# Mutations at the interface between a minibinder and RuvC

The target is the crossover junction endodeoxyribonuclease RuvC from Chlamydiota, possibly a single domain of it: MESKKGKIYLGIDPGTRVTGYGLVSFENNSYSALDYGCVRPPPALPLPDRYLILFDSVSSIIERFKPDAMAIETQFVSKNCGSALKLGMARGAIMVAARKLNIPLFEYSPTEAKKGIVGHGSASKEQVQKMVMHFLNLSEMPKPLDASDALSLALCAGLRAQHF

The starting design is a 75-residue minibinder: MSEPELTLEQAREIAGADIDLAVHLESPSGWALVLLINKETERQIIITQDGPLDDPENREAFLAAVRAAVEELRR

In silico complex, binder last:
């Protein structure tokens, strides 16, 4: 008797205070949500300790679910350099965790994620949500929003992998 | 006064005043990552809650992990 294991995709939606994660499996030509949630490093901690928590948390997610790939949202430069730097450092910790554990990493912009899911980058938020719920057989998008955004990134990675 | 809430109170009692305990990752499936920080040394340990604390086995495993982490942080 053999155990069959499908492909697993991890999506990460990094944020300065809340980082979403989502896991999508592709098995038997069908997608499903395996798990999702948020990482909320205590805001009173110094920044280096918050980045360590992100690194350790993503490492724990990877060790628990053993994804075949990770998708992370591309960072856009903003006028607020302080917030952009903090987000960049958080992203750095997350990316290092993935690469230390030998997980292939893909970056998607919000436009690329929409295009991957709906077929065009100008899709409305509602159109994207309906397609995500359709693919994952969900009756409603999970809360909080950061986790649902992370599931969307994971799904995008899965859909792109299957269109080769 | 749910069993999960009582278990978290027990964990905070084990940690005492010198160690902070915070749930920093929580999943709807009941999986969580819990951070313990020694306030004086700033050493920290992350432990896993492997499932919902409604299950007595998960409660027992969680509290055992808390005790082990606290002991290490006080070394």
């Amino acid at each position: 008797m053999e155990s069959k294991k499908g492909k697993i995709y991890l999506g990460i939606d990094p944020g300065t205070r809340v980082t979403g994660y989502g896991l999508v499996s592709f098995e038997n030509n069908s997608y499903s949500a395996l798990d999702y949630g948020c990482v909320r490093p205590p805001p009173a901690l110094p920044l280096p300790d918050r980045y360590l928590i992100l690194f350790d948390s993503v490492s724990s997610i990877i060790e628990r679910f053993k994804p075949d790939a990770m998708a992370i949202e591309t960072q856009f430069v903003s006028k607020n350099c302080g917030s952009a730097l903090k987000l960049g450092m958080a992203r750095g910790a997350i990316m290092v965790a993935a690469r230390k554990l030998n997980i292939p990493l893909f970056e998607y912009s919000p436009t690329e994620a929409k295009k991957g899911i709906v077929g065009h980058g100008s899709a409305s938020k509602e159109q994207v949500q309906k397609m995500v719920m359709h693919f994952l057989n969900l009756s409603e998008m999970p809360k909080p929003l950061d986790a649902s955004d992370a599931l969307s990134l994971a799904l995008c990675a899965g859909l792109r992998a299957q269109h080769f | 006064m749910s069993e999960p809430e009582l278990t978290l109170e027990q964990a905070r009692e084990i940690a005492g005043a010198d160690i902070d305990l915070a749930v920093h990752l929580e999943s709807p499936s009941g999986w969580a990552l819990v951070l313990l920080i020694n306030k004086e040394t700033e050493r920290q340990i992350i432990i896993t809650q492997d499932g919902p604390l409604d299950d007595p086995e998960n409660r027992e495993a969680f509290l055992a992990a808390v005790r082990a982490a606290v002991e290490e942080l006080r070394r």

The site on the target combines strand residues (Tyr21 and Asp35 through Arg40), loop residues (Pro42 and Leu45) and a helical face running from Asp49 to Phe65. It offers exposed backbone, hydrophobic side chains and charges of both signs. The starting design, our first lead, has no reliably predicted position on it.

All structures and outcomes here are computed predictions, untested by experiment.

## 1. T48E

The T48E mutation greatly boosts predicted affinity for the target. With glutamate replacing threonine on its third strand, the binder takes up a defined position, and Glu48 forms a salt bridge with target Arg64. Threonine is short and neutral, so the added reach and charge probably help anchor the binder. This mutant becomes the current lead.

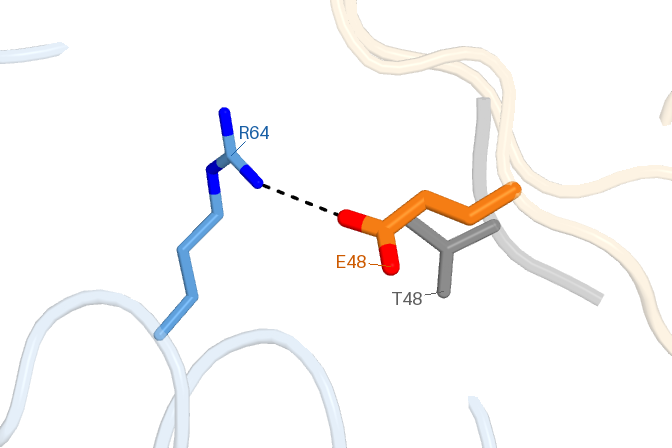
T48E is shown beside target Arg64, with the old side chain gray, the new one orange and the target blue. Here and below, any dashes link polar atoms that lie close in one sampled model; the description keeps to bonds found in a majority of the models.

## 2. D50Y

Due to D50Y, the modelled interaction is severely undermined. Asp50, in a binder loop, also forms a salt bridge with target Arg64, whereas tyrosine only grazes it. Binder Ile37 gains packing against target Leu45, but this apparently cannot make up for the lost charge pair. Asp50 stays.

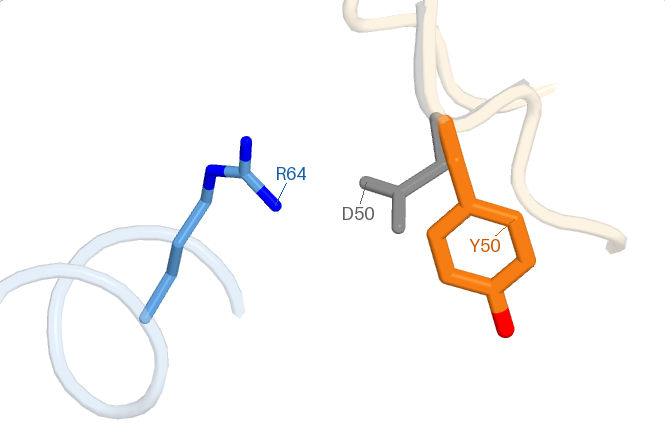
D50Y is shown with target Arg64.

## 3. P28T

As a result of P28T, much of the predicted affinity is lost. Pro28, in a binder loop, rests against target Tyr36, while the threonine mutant cannot be placed with confidence. Threonine branches close to the backbone and may suit this turn poorly, though no contacts are available to confirm that. The current lead is unchanged.

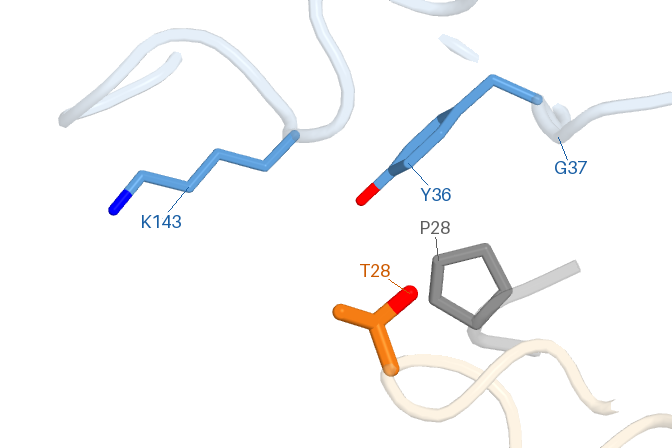
P28T is overlaid on the current lead's pose, near target Tyr36, Gly37 and Lys143.

## 4. I37N

The I37N mutation essentially spares predicted affinity. On the binder's second strand, isoleucine and asparagine alike only brush target Leu45. Trading a hydrophobic side chain for a polar one presumably costs little where so little is buried. The mutation is not carried forward.

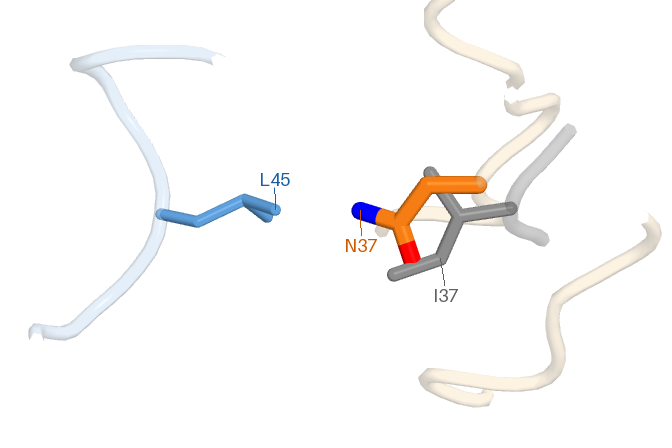
I37N is shown with target Leu45.

## 5. E26H/E48R

Due to E26H/E48R, the computed interaction is badly undermined. In the current lead, Glu26 on the first strand makes a backbone hydrogen bond with the backbone of target Cys38, and Glu48 pairs with target Arg64. The mutant has no dependable binding mode and is dropped. Repulsion between the two arginines is a plausible cause, but the histidine may also contribute.

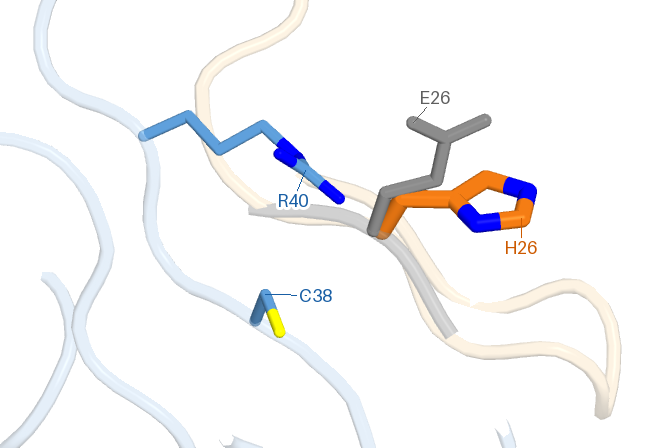
E26H is shown with target Cys38 and Arg40.

## 6. L25A

As a result of L25A, predicted affinity falls sharply. Leu25, on the binder's first strand, nestles among target Tyr21, Val39, Ser57 and Ile61, spanning sheet and helix. Alanine reaches only Val39, probably leaving a hydrophobic hollow unfilled.

The surroundings shift too. Binder Trp31 leaves target Ser60 and Phe65, and binder Ala22 leaves target Pro42. Binder His24 gains a hydrogen bond to target Ser57, and binder Leu33 settles against target Ser57 and Ser60, evidently without compensating. Leu25 stays.

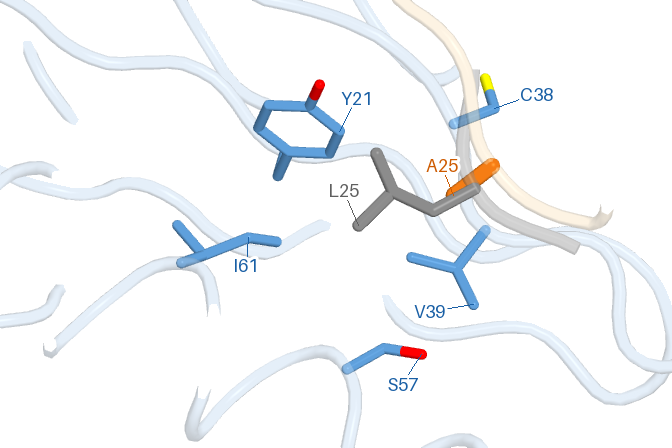
L25A is shown among target Tyr21, Cys38, Val39, Ser57 and Ile61.

## 7. L25F/I37L

The L25F/I37L mutations severely compromise predicted affinity. The current lead has Leu25 well packed and Ile37 lightly touching target Leu45, but this mutant finds no convincing position and is set aside. Since binder position 37 tolerates asparagine, the bulky phenylalanine is the likelier cause, although the pair does not isolate it.

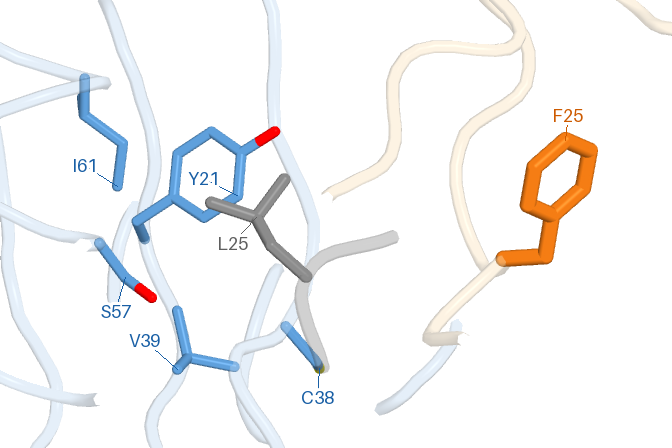
L25F is overlaid on the current lead's pose, among target Tyr21, Cys38, Val39, Ser57 and Ile61.

## 8. H24Y/L25I

Due to H24Y/L25I, the modelled interaction is greatly weakened. On the binder's first strand, Tyr24 keeps histidine's backbone hydrogen bond with target Arg40 and its packing against target Ile53. Binder Ile25 still meets target Val39 and Ser57 but loses Tyr21 and Ile61. Isoleucine is as large as leucine and branches earlier, so shape may matter here as well as size. An effect of the tyrosine cannot be excluded, and neither mutation is kept.

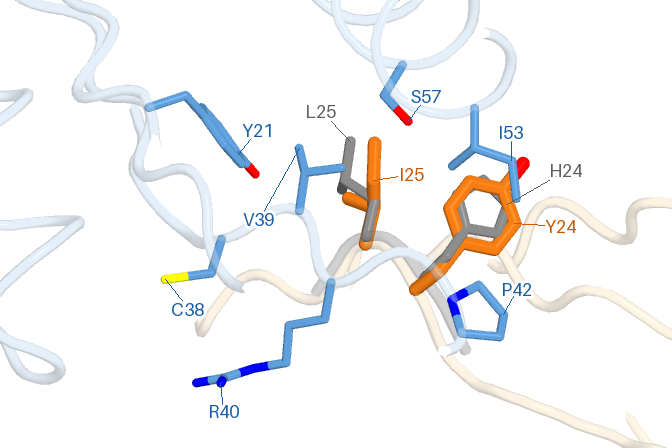
H24Y/L25I is shown with target residues including Tyr21, Val39, Arg40, Ile53 and Ser57.

## 9. L25W

As a result of L25W, a great deal of predicted affinity is lost. Leucine's fit between the target's sheet and helix gives way to a complex that cannot be modelled reliably. Taken with the alanine mutant, this suggests a pocket of limited size, which alanine underfills and tryptophan overfills. The current lead keeps leucine.

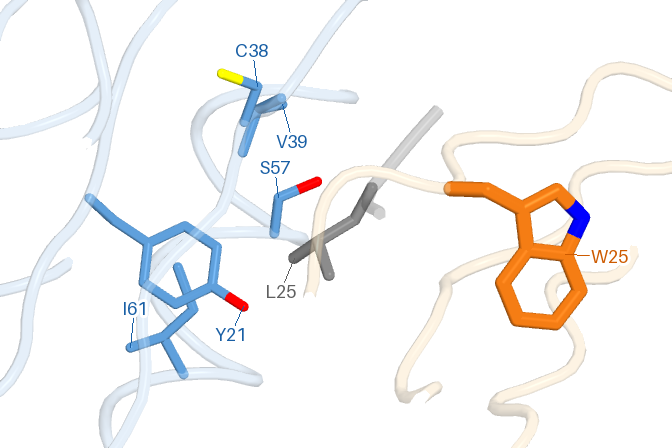
L25W is overlaid on the current lead's pose, among target Tyr21, Cys38, Val39, Ser57 and Ile61.

## 10. S27N/E48D

The S27N/E48D mutations heavily compromise computed affinity. Ser27, on the binder's first strand, hydrogen-bonds to target Asp35 and the backbone of target Tyr36, while binder Glu48 reaches target Arg64. The mutant's placement is uncertain. Asparagine may be too long for serine's bonds, or aspartate too short for the salt bridge, and we cannot separate the two. Both are discarded.

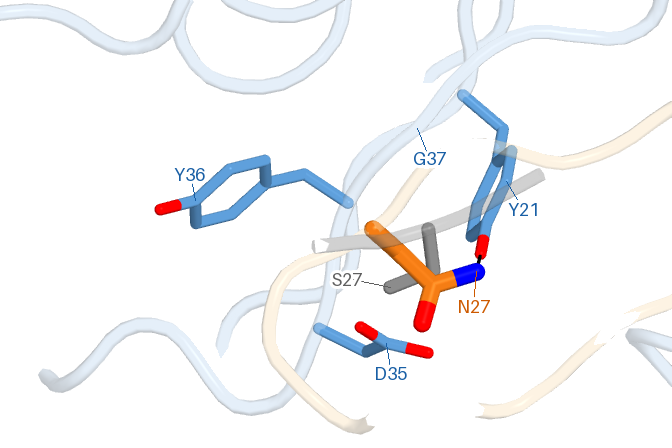
S27N is shown with target Tyr21, Asp35, Tyr36 and Gly37.

## 11. V23W/Q44R

Due to V23W/Q44R, the predicted interaction is reinforced. Gln44, on the binder's third strand, has no lasting contact with the target, whereas Arg44 lies against target Asp49 and forms a salt bridge with it. On the first strand, binder Trp23 only skims target Arg40, as valine does. The contacts point toward the new charge pair, but neither mutation is tested alone. Both enter the current lead.

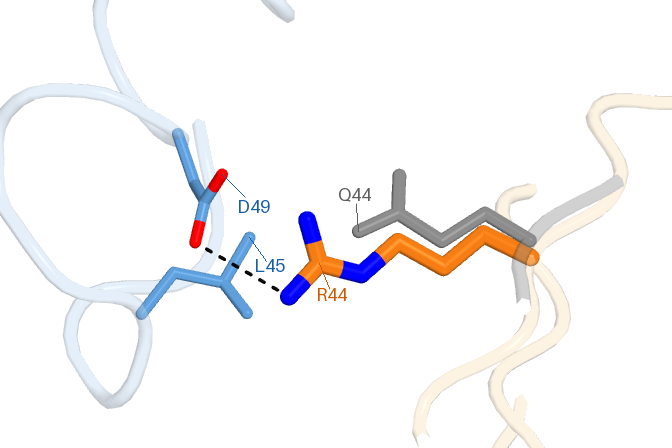
Q44R is shown with target Leu45 and Asp49.

## 12. H24I

As a result of H24I, predicted affinity is gained. Binder Ile24 preserves the backbone hydrogen bond with target Arg40 and the packing against target Ile53, and also reaches target Pro42, which binder Ala22 gives up. Elsewhere, binder Leu33 now meets target Ser60, and binder Ile46 meets target Asp56. Isoleucine favors strands and probably suits this nonpolar patch better than histidine. This mutant becomes the current lead.

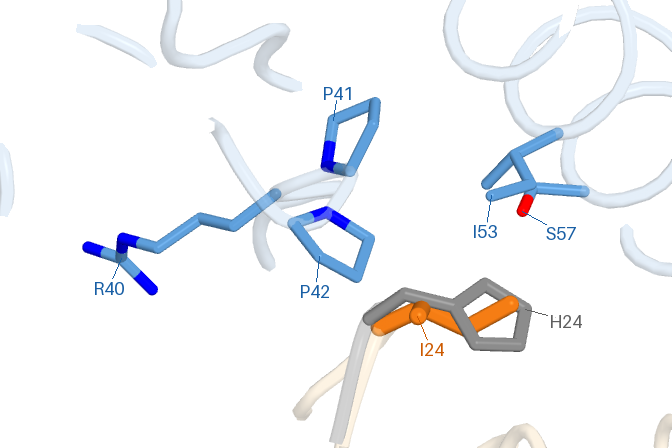
H24I is shown with target Arg40, Pro41, Pro42, Ile53 and Ser57.

## 13. L25F/W31A

The L25F/W31A mutations drastically compromise predicted affinity. Trp31, on the binder's second strand, covers target Tyr21, Ile61, Arg64 and Phe65, next to where binder Leu25 meets target Tyr21, Val39 and Ile61. The mutant has no trustworthy pose and is dropped. Enlarging one side chain apparently does not offset shrinking its neighbor, and either change could be responsible.

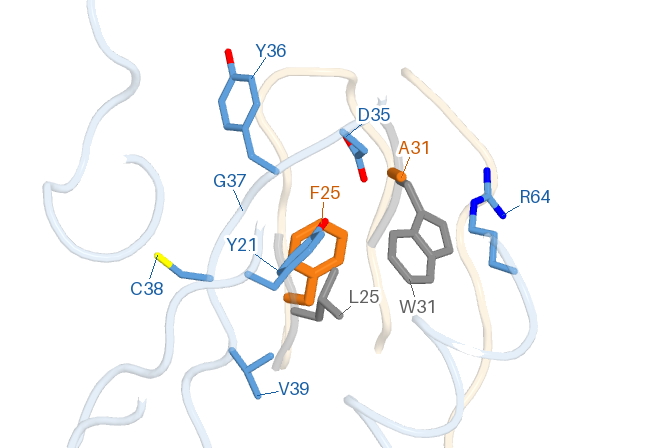
L25F/W31A is overlaid on the current lead's pose, with target residues including Tyr21, Val39 and Arg64.

## 14. P28K

With P28K, the modelled interaction is about as strong as before. Like proline, binder Lys28 lies against target Tyr36, and it adds a hydrogen bond between their backbones. Binder Glu26 gains a salt bridge with target Arg40, and binder Ser29 a backbone hydrogen bond to target Asp35. In exchange, binder Ser27 loses its bond to the target Tyr36 backbone, and binder Trp31 parts from target Tyr21.

These changes seem to cancel. Proline is thus replaceable, and the threonine result probably reflects something particular to threonine. The current lead retains Pro28.

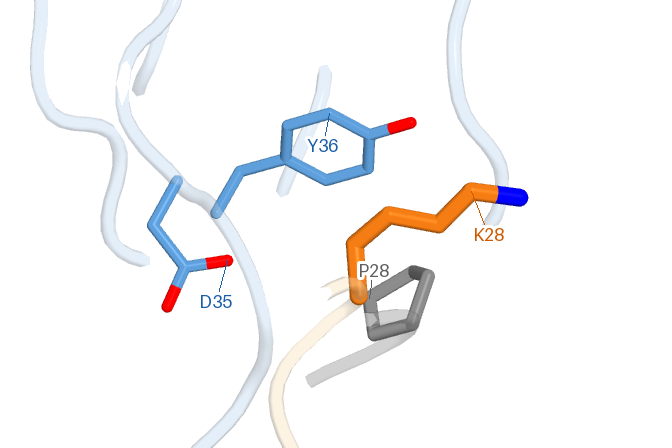
P28K is shown with target Asp35 and Tyr36.

## 15. A22Y/A32S

As a result of A22Y/A32S, predicted affinity is neither appreciably gained nor lost. Tyr22, on the binder's first strand, presses against target Pro42, which alanine hardly reaches, but binder Leu35 loses its own contact with that proline. Position 32, on the second strand, makes no persistent target contact as alanine or serine. Binder Glu26 gains a salt bridge with target Arg40. One packing contact may simply replace another, and neither mutation is kept.

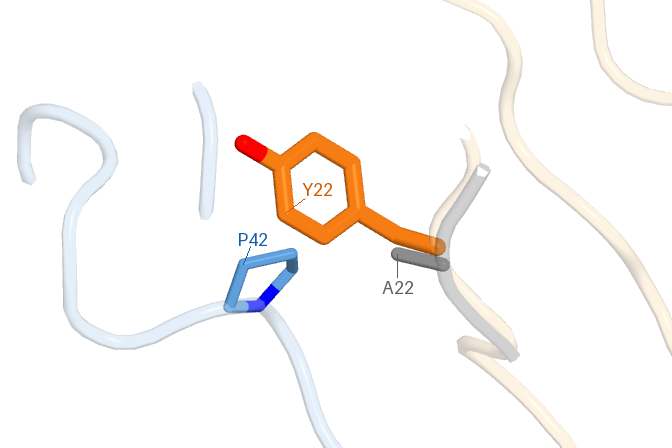
A22Y is shown with target Pro42.

## 16. L25F/E48D

The L25F/E48D mutations severely compromise predicted affinity. They alter both the hydrophobic packing of binder Leu25 and the side chain that links binder position 48 to target Arg64, and no clear binding mode remains. Crowding by phenylalanine, the shorter reach of aspartate, or both could explain this. The current lead stands.

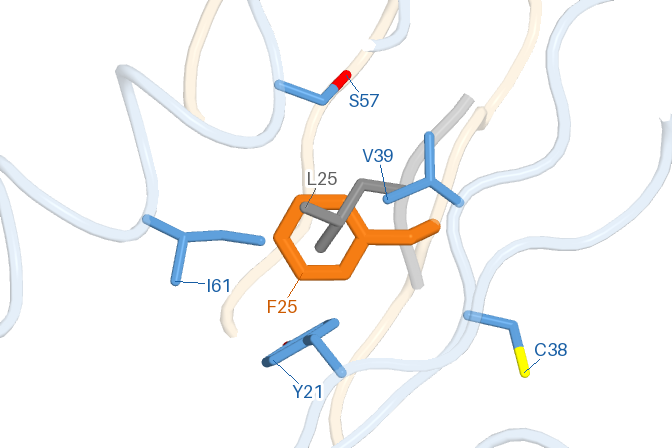
L25F is shown among target Tyr21, Cys38, Val39, Ser57 and Ile61.

## What the target asks of a binder

The best design overall is mutant 12, which carries V23W/H24I/Q44R/T48E. It has a confidently modelled interface and is predicted to bind far better than the start.

Its sequence is: MSEPELTLEQAREIAGADIDLAWILESPSGWALVLLINKETERRIIIEQDGPLDDPENREAFLAAVRAAVEELRR

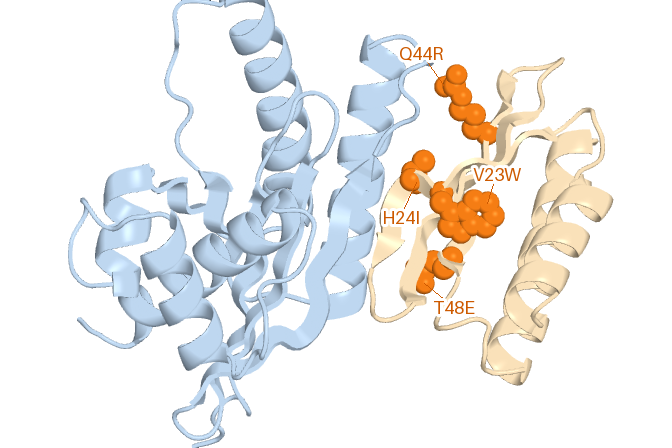
The whole complex is shown with the target pale blue, the binder pale orange and the side chains that differ from the start as orange spheres.

The predictions favor a binder whose first strand pairs with the target's strand, joining the backbones of binder positions 24 and 26 to target Arg40 and Cys38. Small polar side chains follow, with binder Ser27 and Ser29 bonding to target Asp35.

For hydrophobic packing, they favor leucine at binder position 25, against target Tyr21, Val39 and Ile61, and isoleucine at 24, against target Pro42 and Ile53. Binder Trp31, Leu33 and Leu35 extend this surface along the target helix. Around it, they favor complementary charges: binder Glu48 and Asp50 facing target Arg64 and, less certainly, binder Arg44 facing target Asp49.

The changes to avoid are a much smaller or larger side chain at binder position 25, tyrosine in place of Asp50, and threonine at 28. Phenylalanine or isoleucine at 25, arginine or aspartate at 48, and the Tyr24, His26, Asn27 and Ala31 replacements are suspect, though seen only in double mutants. Asn37, Lys28 and the Tyr22/Ser32 pair are tolerated in the binder, with no clear predicted benefit.